Student: The target is a bacterial 2Fe-2S ferredoxin-type domain-containing protein: MVLEEKEDIFRIVVQPYTASFDCGPNETLLQGSRRCGLTLFNNCQQGECGKCKVRIREGRVRLGSFMPSALSFEDLQADHTLACRSFPLSNLEIVAELTGWPEERHYSRPEENSSSNS

The starting design is a 64-residue minibinder: SYRRRIRRRAYRILRAYFGEAAEPWADRILEEADTEEQAIRNFRIILRYLRKNGGSPDGAAYLQ

Structure prediction before any mutation:
Amino acid sequence: MVLEEKEDIFRIVVQPYTASFDCGPNETLLQGSRRCGLTLFNNCQQGECGKCKVRIREGRVRLGSFMPSALSFEDLQADHTLACRSFPLSNLEIVAELTGWPEERHYSRPEENSSSNS
Amino acid sequence: SYRRRIRRRAYRILRAYFGEAAEPWADRILEEADTEEQAIRNFRIILRYLRKNGGSPDGAAYLQ
């Protein structure tokens, strides 16, 4: 099978909360988190204030325009990005703050049936 | 003089990633640098970051 994978959805694991959400390549990390009921911390949503700052531990993003004041040079060196302006290019592991604590599974995480059930 | 040289080079390269928004970036490189070495370091930090997270000038357009 030719594996030009058409991955329309990536999995975004959010530390330290042991939470995850799905995010497509054409929506921002912030948008994907909201759609899945797990909202990343934010304010201006225009890449100006830095409130949606997350640190990428694993994976790659495409970052849109943002104001230089939103990320310091130290942030850039530590692979921080802005969830409101970043689109995933792969599955990600990020360190972030959430606006609400996901004490229960408010995000979509379908349980797969075992193949033993046919 | 290094400030004008670095600003011009940074702006030219950063336009590929930010379009007209590249000018504030070129300014910030200098505002947070007291020496030429610091300015070059700041510029390299941005370039490394963009190649990793924003793509490369050869590979992808991030302007939209």

Where do they meet?

Tutor: The structures and binding effects discussed here, however plausible, are computed rather than measured. The target offers a strand around Leu63, a loop carrying Phe66 and Pro68, and a helix bearing Phe73, Leu76 and Gln77. Phe18, in the binder's first helix, touches the loop. Its second helix reaches the loop and the target helix through Trp25 and Arg28, while its third runs from the target helix to the strand through Ile45, Tyr49 and Asn53.

Student: What does K52L do? Lys52, in the binder's third helix, forms a salt bridge with target Asp79 and a backbone hydrogen bond to target Arg60.

Tutor: Predicted binding is about the same, so the start remains the current lead. Leucine only grazes those two residues, which suggests the charge pair is dispensable.

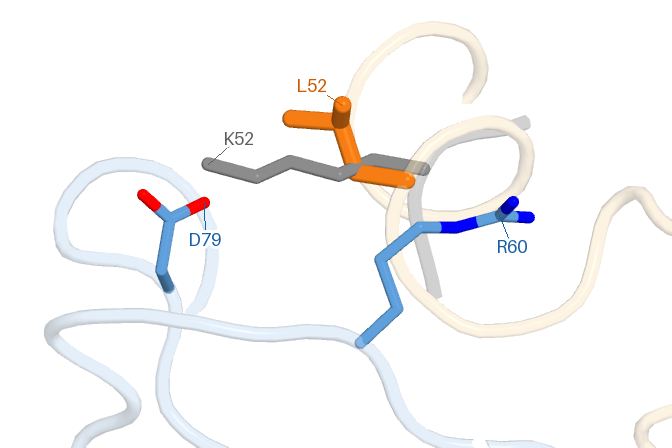
K52L beside target Arg60 and Asp79, with the old side chain gray, the new one orange and target residues blue. Each close-up shows one of several predicted models, with close polar atoms joined by dashes; the description keeps to bonds found in a majority of the models.

Student: And R28K? Arg28 lies against target Pro68 and Phe73 and hydrogen-bonds to the backbone of Pro68 and Leu71.

Tutor: This variant outperforms the start in silico and becomes the current lead. Lysine keeps the packing without the hydrogen bonds, and binder Ile46 moves from target Phe73 to Leu76. These contacts do not clearly explain the gain.

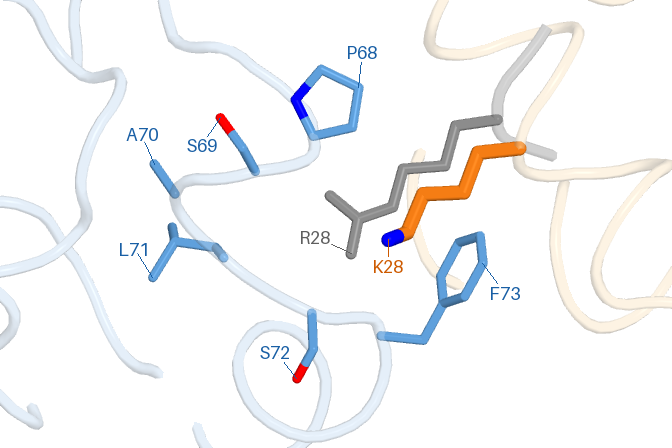
R28K beside the target stretch from Pro68 to Phe73.

Student: What about P24A/I40R? Pro24, in the second helix, touches target Met67 and Pro68; Ile40, in the third, has no steady target contact.

Tutor: The prediction hardly moves, and neither substitution is kept. Ala24 still reaches target Pro68, Arg40 finds no lasting partner, and binder Phe18 adds a backbone hydrogen bond to target Ser65.

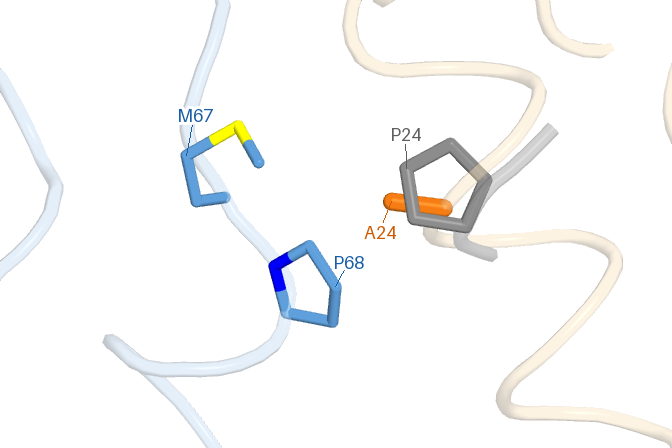
P24A with target Met67 and Pro68.

Student: How does K52Y fare, replacing the lysine paired with target Asp79?

Tutor: It ties with the current lead in silico and is set aside. Tyrosine trades the salt bridge for packing and a backbone hydrogen bond with target Arg60, so the position again looks tolerant.

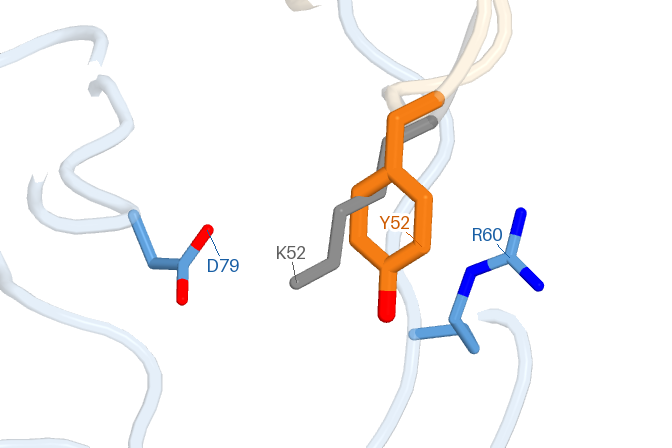
K52Y with target Arg60 and Asp79.

Student: F18Y adds a hydroxyl to the ring resting on target Phe66. What follows?

Tutor: Predicted binding is little changed, and Phe18 stays. The binder does shift: Tyr18 has no steady target contact, and Ile46 returns from target Leu76 to Phe73.

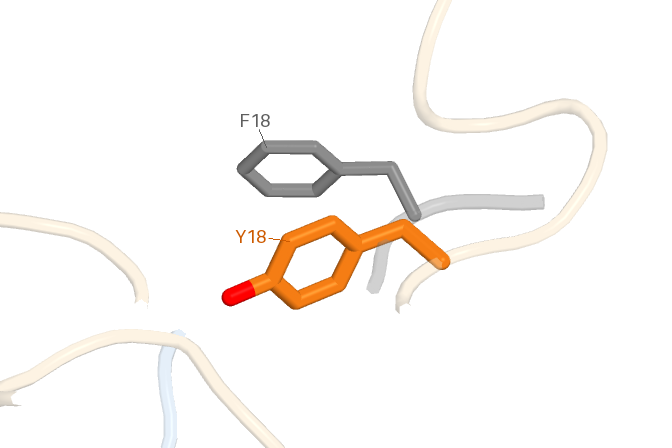
F18Y, with the old binder laid onto the new pose and no target residue close enough to draw.

Student: And Q64S, at the binder's tail, where glutamine has no lasting contact with the target?

Tutor: It is neutral in silico and is not carried forward. Serine merely brushes target Ser65, probably too lightly to matter.

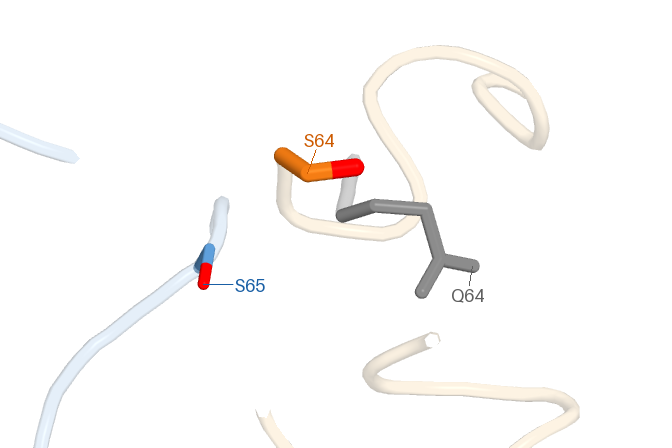
Q64S near target Ser65.

Student: What of F18Y/I45A? Phe18 touches target Phe66, and Ile45 sits against target Phe73, Leu76 and Gln77.

Tutor: That is a large predicted loss, with no reliable placement of the binder. Since F18Y alone is neutral, I45A is the likely cause. Alanine's methyl group is probably too small to cover the target helix as isoleucine does.

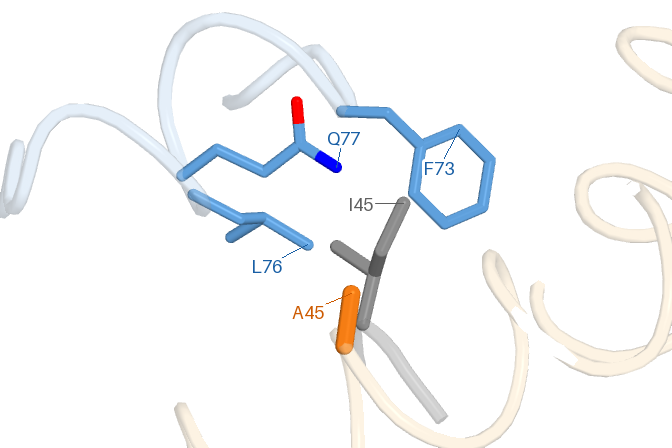
I45A with target Phe73, Leu76 and Gln77.

Student: How about Y49H/K52I? Tyr49 contacts target Leu63, Phe66, Leu76 and His80 and hydrogen-bonds to the His80 backbone; Lys52 pairs with target Asp79.

Tutor: The variant is predicted to bind far worse, and its position on the target is uncertain. Binder position 52 accepts leucine and tyrosine, so suspicion falls on His49, whose smaller, more polar ring may suit this hydrophobic patch poorly.

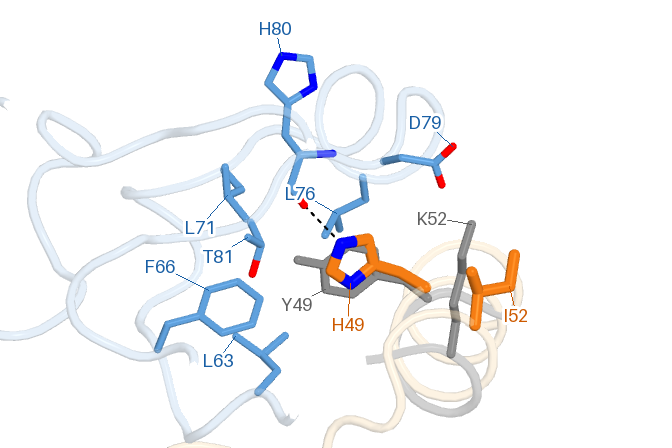
Y49H/K52I with target residues including Leu63, Phe66, Leu76, Asp79 and His80.

Student: And I45H/G54F? Ile45 covers the target helix, while Gly54, also in the binder's third helix, makes no steady target contact.

Tutor: It underperforms badly in silico, leaving no trustworthy contacts to read. Histidine may be too polar to lie against target Phe73 and Leu76, though a bulky replacement for glycine could also strain the binder.

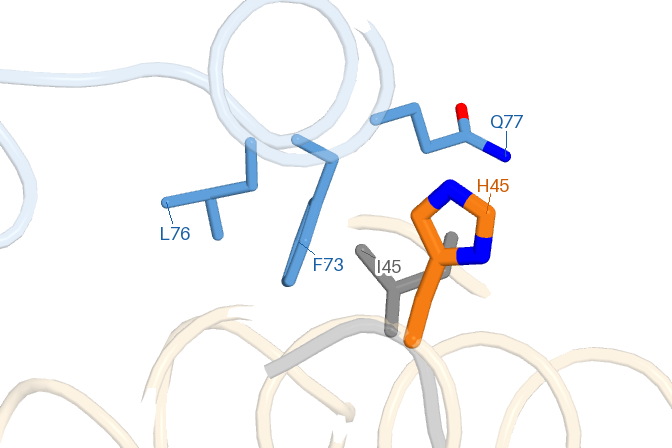
I45H laid onto the earlier design's pose, with target Phe73, Leu76 and Gln77.

Student: What happens with F18L/I46L? Phe18 rests on target Phe66, and Ile46 on target Leu76.

Tutor: A large predicted gain makes this the current lead, with Lys28 retained. Both leucines keep those partners, and Leu18 adds a backbone hydrogen bond to target Ser65. Binder Trp25 now reaches target Phe73, and binder Leu50 reaches target Phe66. Reshaping these hydrophobic side chains may let their neighbors settle closer, but neither substitution can be credited alone.

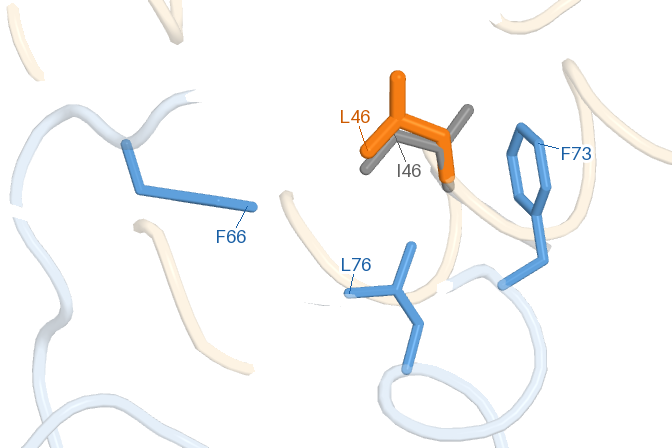
I46L with target Phe66, Phe73 and Leu76.

Student: How does R41W/L46V/Y49R compare? In the third helix, Arg41 grazes target Gln77, Leu46 touches target Leu76, and Tyr49 fills the patch beside target Phe66 and His80.

Tutor: It is predicted to bind much worse. Trp41 still only skims target Gln77, and Val46 switches to target Phe73. Arg49 keeps target Leu63 and Leu76 and hydrogen-bonds to Thr81, but loses Phe66 and His80. Binder Leu50 also leaves target Phe66, and Asn53 swaps its backbone bond with target Leu63 for contacts with Arg60 and Val61. The new polar contacts apparently cannot replace the lost packing.

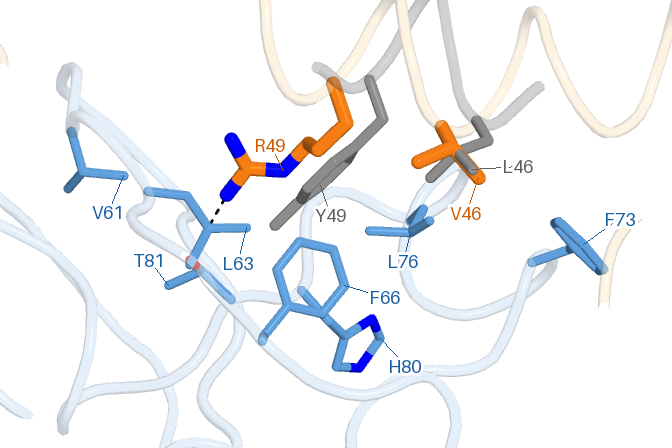
L46V/Y49R with target residues including Leu63, Phe66, Phe73, Leu76 and Thr81.

Student: And K28R/T35S/N53V? In the current lead, Lys28 touches target Pro68 and Phe73 and bonds to the Pro68 backbone. Thr35, in a binder loop, has no steady target contact, and Asn53 pairs backbone to backbone with target Leu63.

Tutor: This variant is predicted to bind better and becomes the current lead. Arg28 makes the same contacts as lysine, and Ser35 stays out of the interface. Val53 keeps the backbone bond and adds packing against target Val61 and Leu63. That hydrophobic contact is a plausible reason, though it is not isolated here.

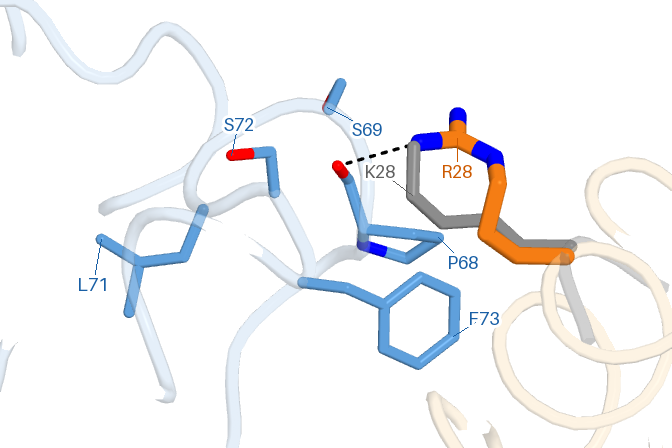
K28R with target Pro68, Ser69, Leu71, Ser72 and Phe73.

Student: What about A21Q/L46F/Y49N? Ala21, in the second helix, skims target Ser65 to Met67, while Leu46 and Tyr49 share target Leu76, the tyrosine also reaching Leu63, Phe66 and His80.

Tutor: The predicted loss is large, and no dependable complex emerges. Asparagine probably cannot span the tyrosine's patch, and the two larger residues may crowd the interface.

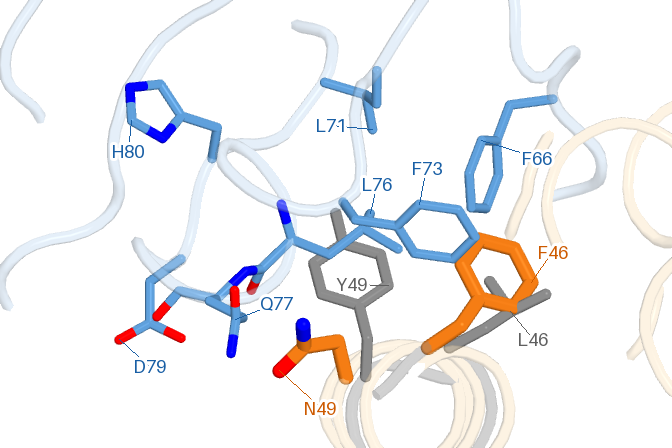
L46F/Y49N laid onto the earlier design's pose, with target residues including Phe66, Phe73, Leu76 and His80.

Student: And W25A/E32M/Y49L? Besides Tyr49 in that patch, it changes two second-helix residues. Trp25 spans target Phe66, Met67, Pro68, Phe73 and Leu76 and bonds to the Phe66 backbone; Glu32 touches target Phe73.

Tutor: It falls far below the current lead in silico, with no settled binding position. Removing two large aromatic side chains likely strips away much of the packing, although the three effects cannot be separated.

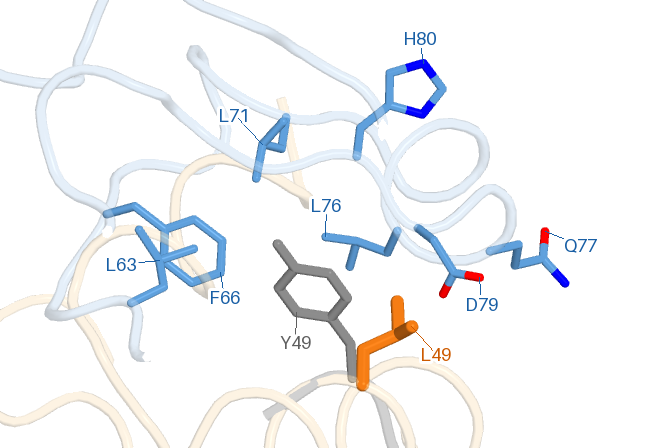
Y49L laid onto the earlier design's pose, with target residues including Leu63, Phe66, Leu76 and His80.

Student: What does P24A/R28K do? Pro24 meets target Met67 and Pro68; Arg28 meets target Pro68 and Phe73 and bonds to the Pro68 backbone.

Tutor: Predicted binding holds level, so the current lead stands. Both new residues keep the packing, though lysine lacks the hydrogen bond. Arginine and lysine seem interchangeable in this setting, which supports Val53 as the likelier source of the K28R/T35S/N53V gain.

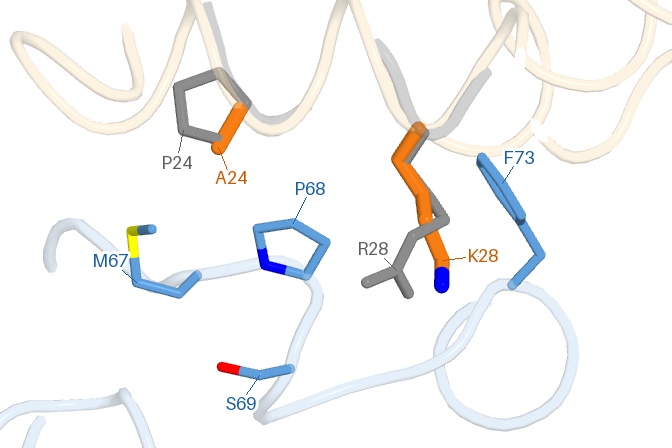
P24A/R28K with target Met67, Pro68, Ser69 and Phe73.

Student: How about R28I/Y49M, where the old residues both pack and bond to the target backbone, at Pro68 and His80 respectively?

Tutor: It underperforms by a wide margin in silico, and the binder cannot be placed with confidence. Neither new side chain can donate a hydrogen bond, and methionine lacks a flat ring, so hydrophobicity alone seems insufficient for this pair.

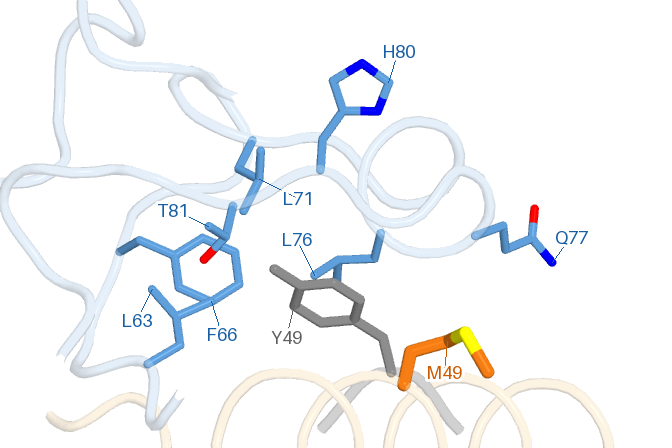
Y49M with target residues including Leu63, Phe66, Leu76 and His80.

Student: And I45R/L46Y? Both old residues touch target Leu76, and Ile45 also meets target Phe73 and Gln77.

Tutor: Predicted binding is far worse, with no credible arrangement of the complex. A charge and a bulky ring probably fit poorly where compact hydrophobic side chains meet the target helix.

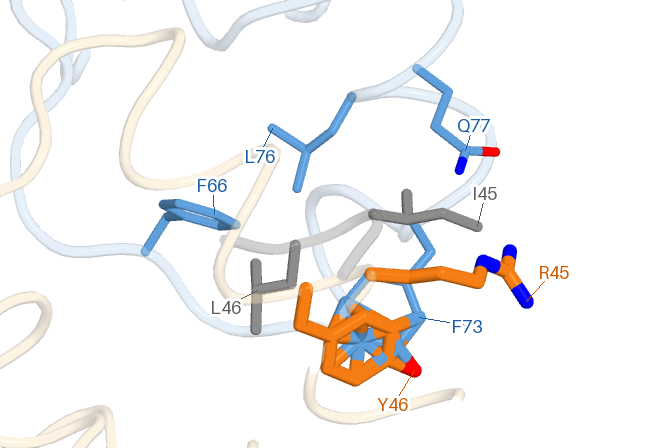
I45R/L46Y with target Phe66, Phe73, Leu76 and Gln77.

Student: What of L46F/V53E? Leu46 rests on target Leu76, and Val53 on target Val61 and Leu63.

Tutor: It brings a large predicted loss and leaves the contacts uncertain. Phenylalanine may be too big, glutamate may put a charge against a hydrophobic surface, or both.

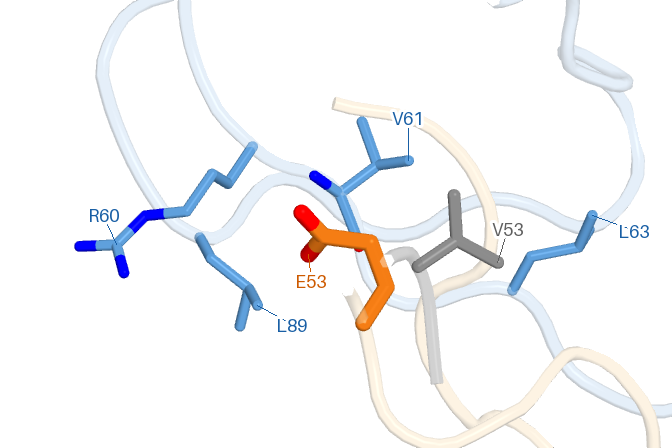
V53E laid onto the earlier design's pose, with target Arg60, Val61, Leu63 and Leu89.

Student: How does L18F/I29N/V53I fare? Leu18 contacts target Ser65 and Phe66, Ile29 in the second helix touches target Phe73, and Val53 lies along the target strand.

Tutor: It underperforms heavily in silico, without a reliable binding position. Phe18 is tolerated in earlier variants and V53I is chemically mild, so polar Asn29 is a reasonable suspect, though any of the three could contribute.

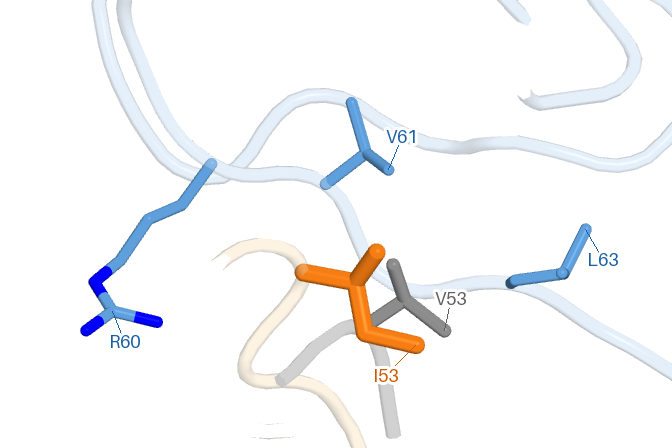
V53I with target Arg60, Val61 and Leu63.

Student: Which design ranks best overall?

Tutor: The one carrying F18L/T35S/I46L/N53V, with position 28 back at arginine. It has a confidently modelled interface and is predicted to bind far better than the start: SYRRRIRRRAYRILRAYLGEAAEPWADRILEEADSEEQAIRNFRILLRYLRKVGGSPDGAAYLQ

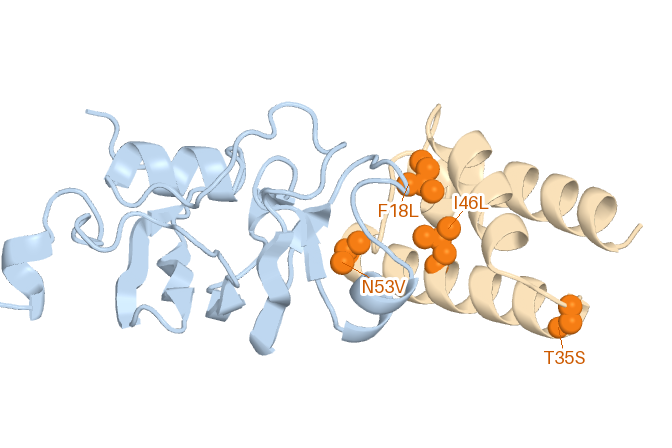
The final complex, with the target pale blue, the binder pale orange and side chains that differ from the start as orange spheres.

Student: So what does this target want from a binder?

Tutor: The predictions favor closely fitted hydrophobic cover of target Leu63, Phe66, Pro68, Phe73 and Leu76, supported by hydrogen bonds to the target backbone. On the binder, that means large aromatics that can also hydrogen-bond, Trp25 and Tyr49, surrounded by aliphatic Leu18, Ile29, Ile45, Leu46, Leu50 and Val53. Arginine or lysine serves at position 28, positions 24, 52 and 64 tolerate the changes tried, and the salt bridge to target Asp79 appears optional.

They disfavor replacing binder Tyr49 or Trp25, putting small or polar residues at 45 or aromatic rings at 46, and adding polarity at 29 or a charge at 53. Those warnings all come from combined substitutions, so they are best supported at 45 and 49, where several different replacements each accompany a large predicted loss.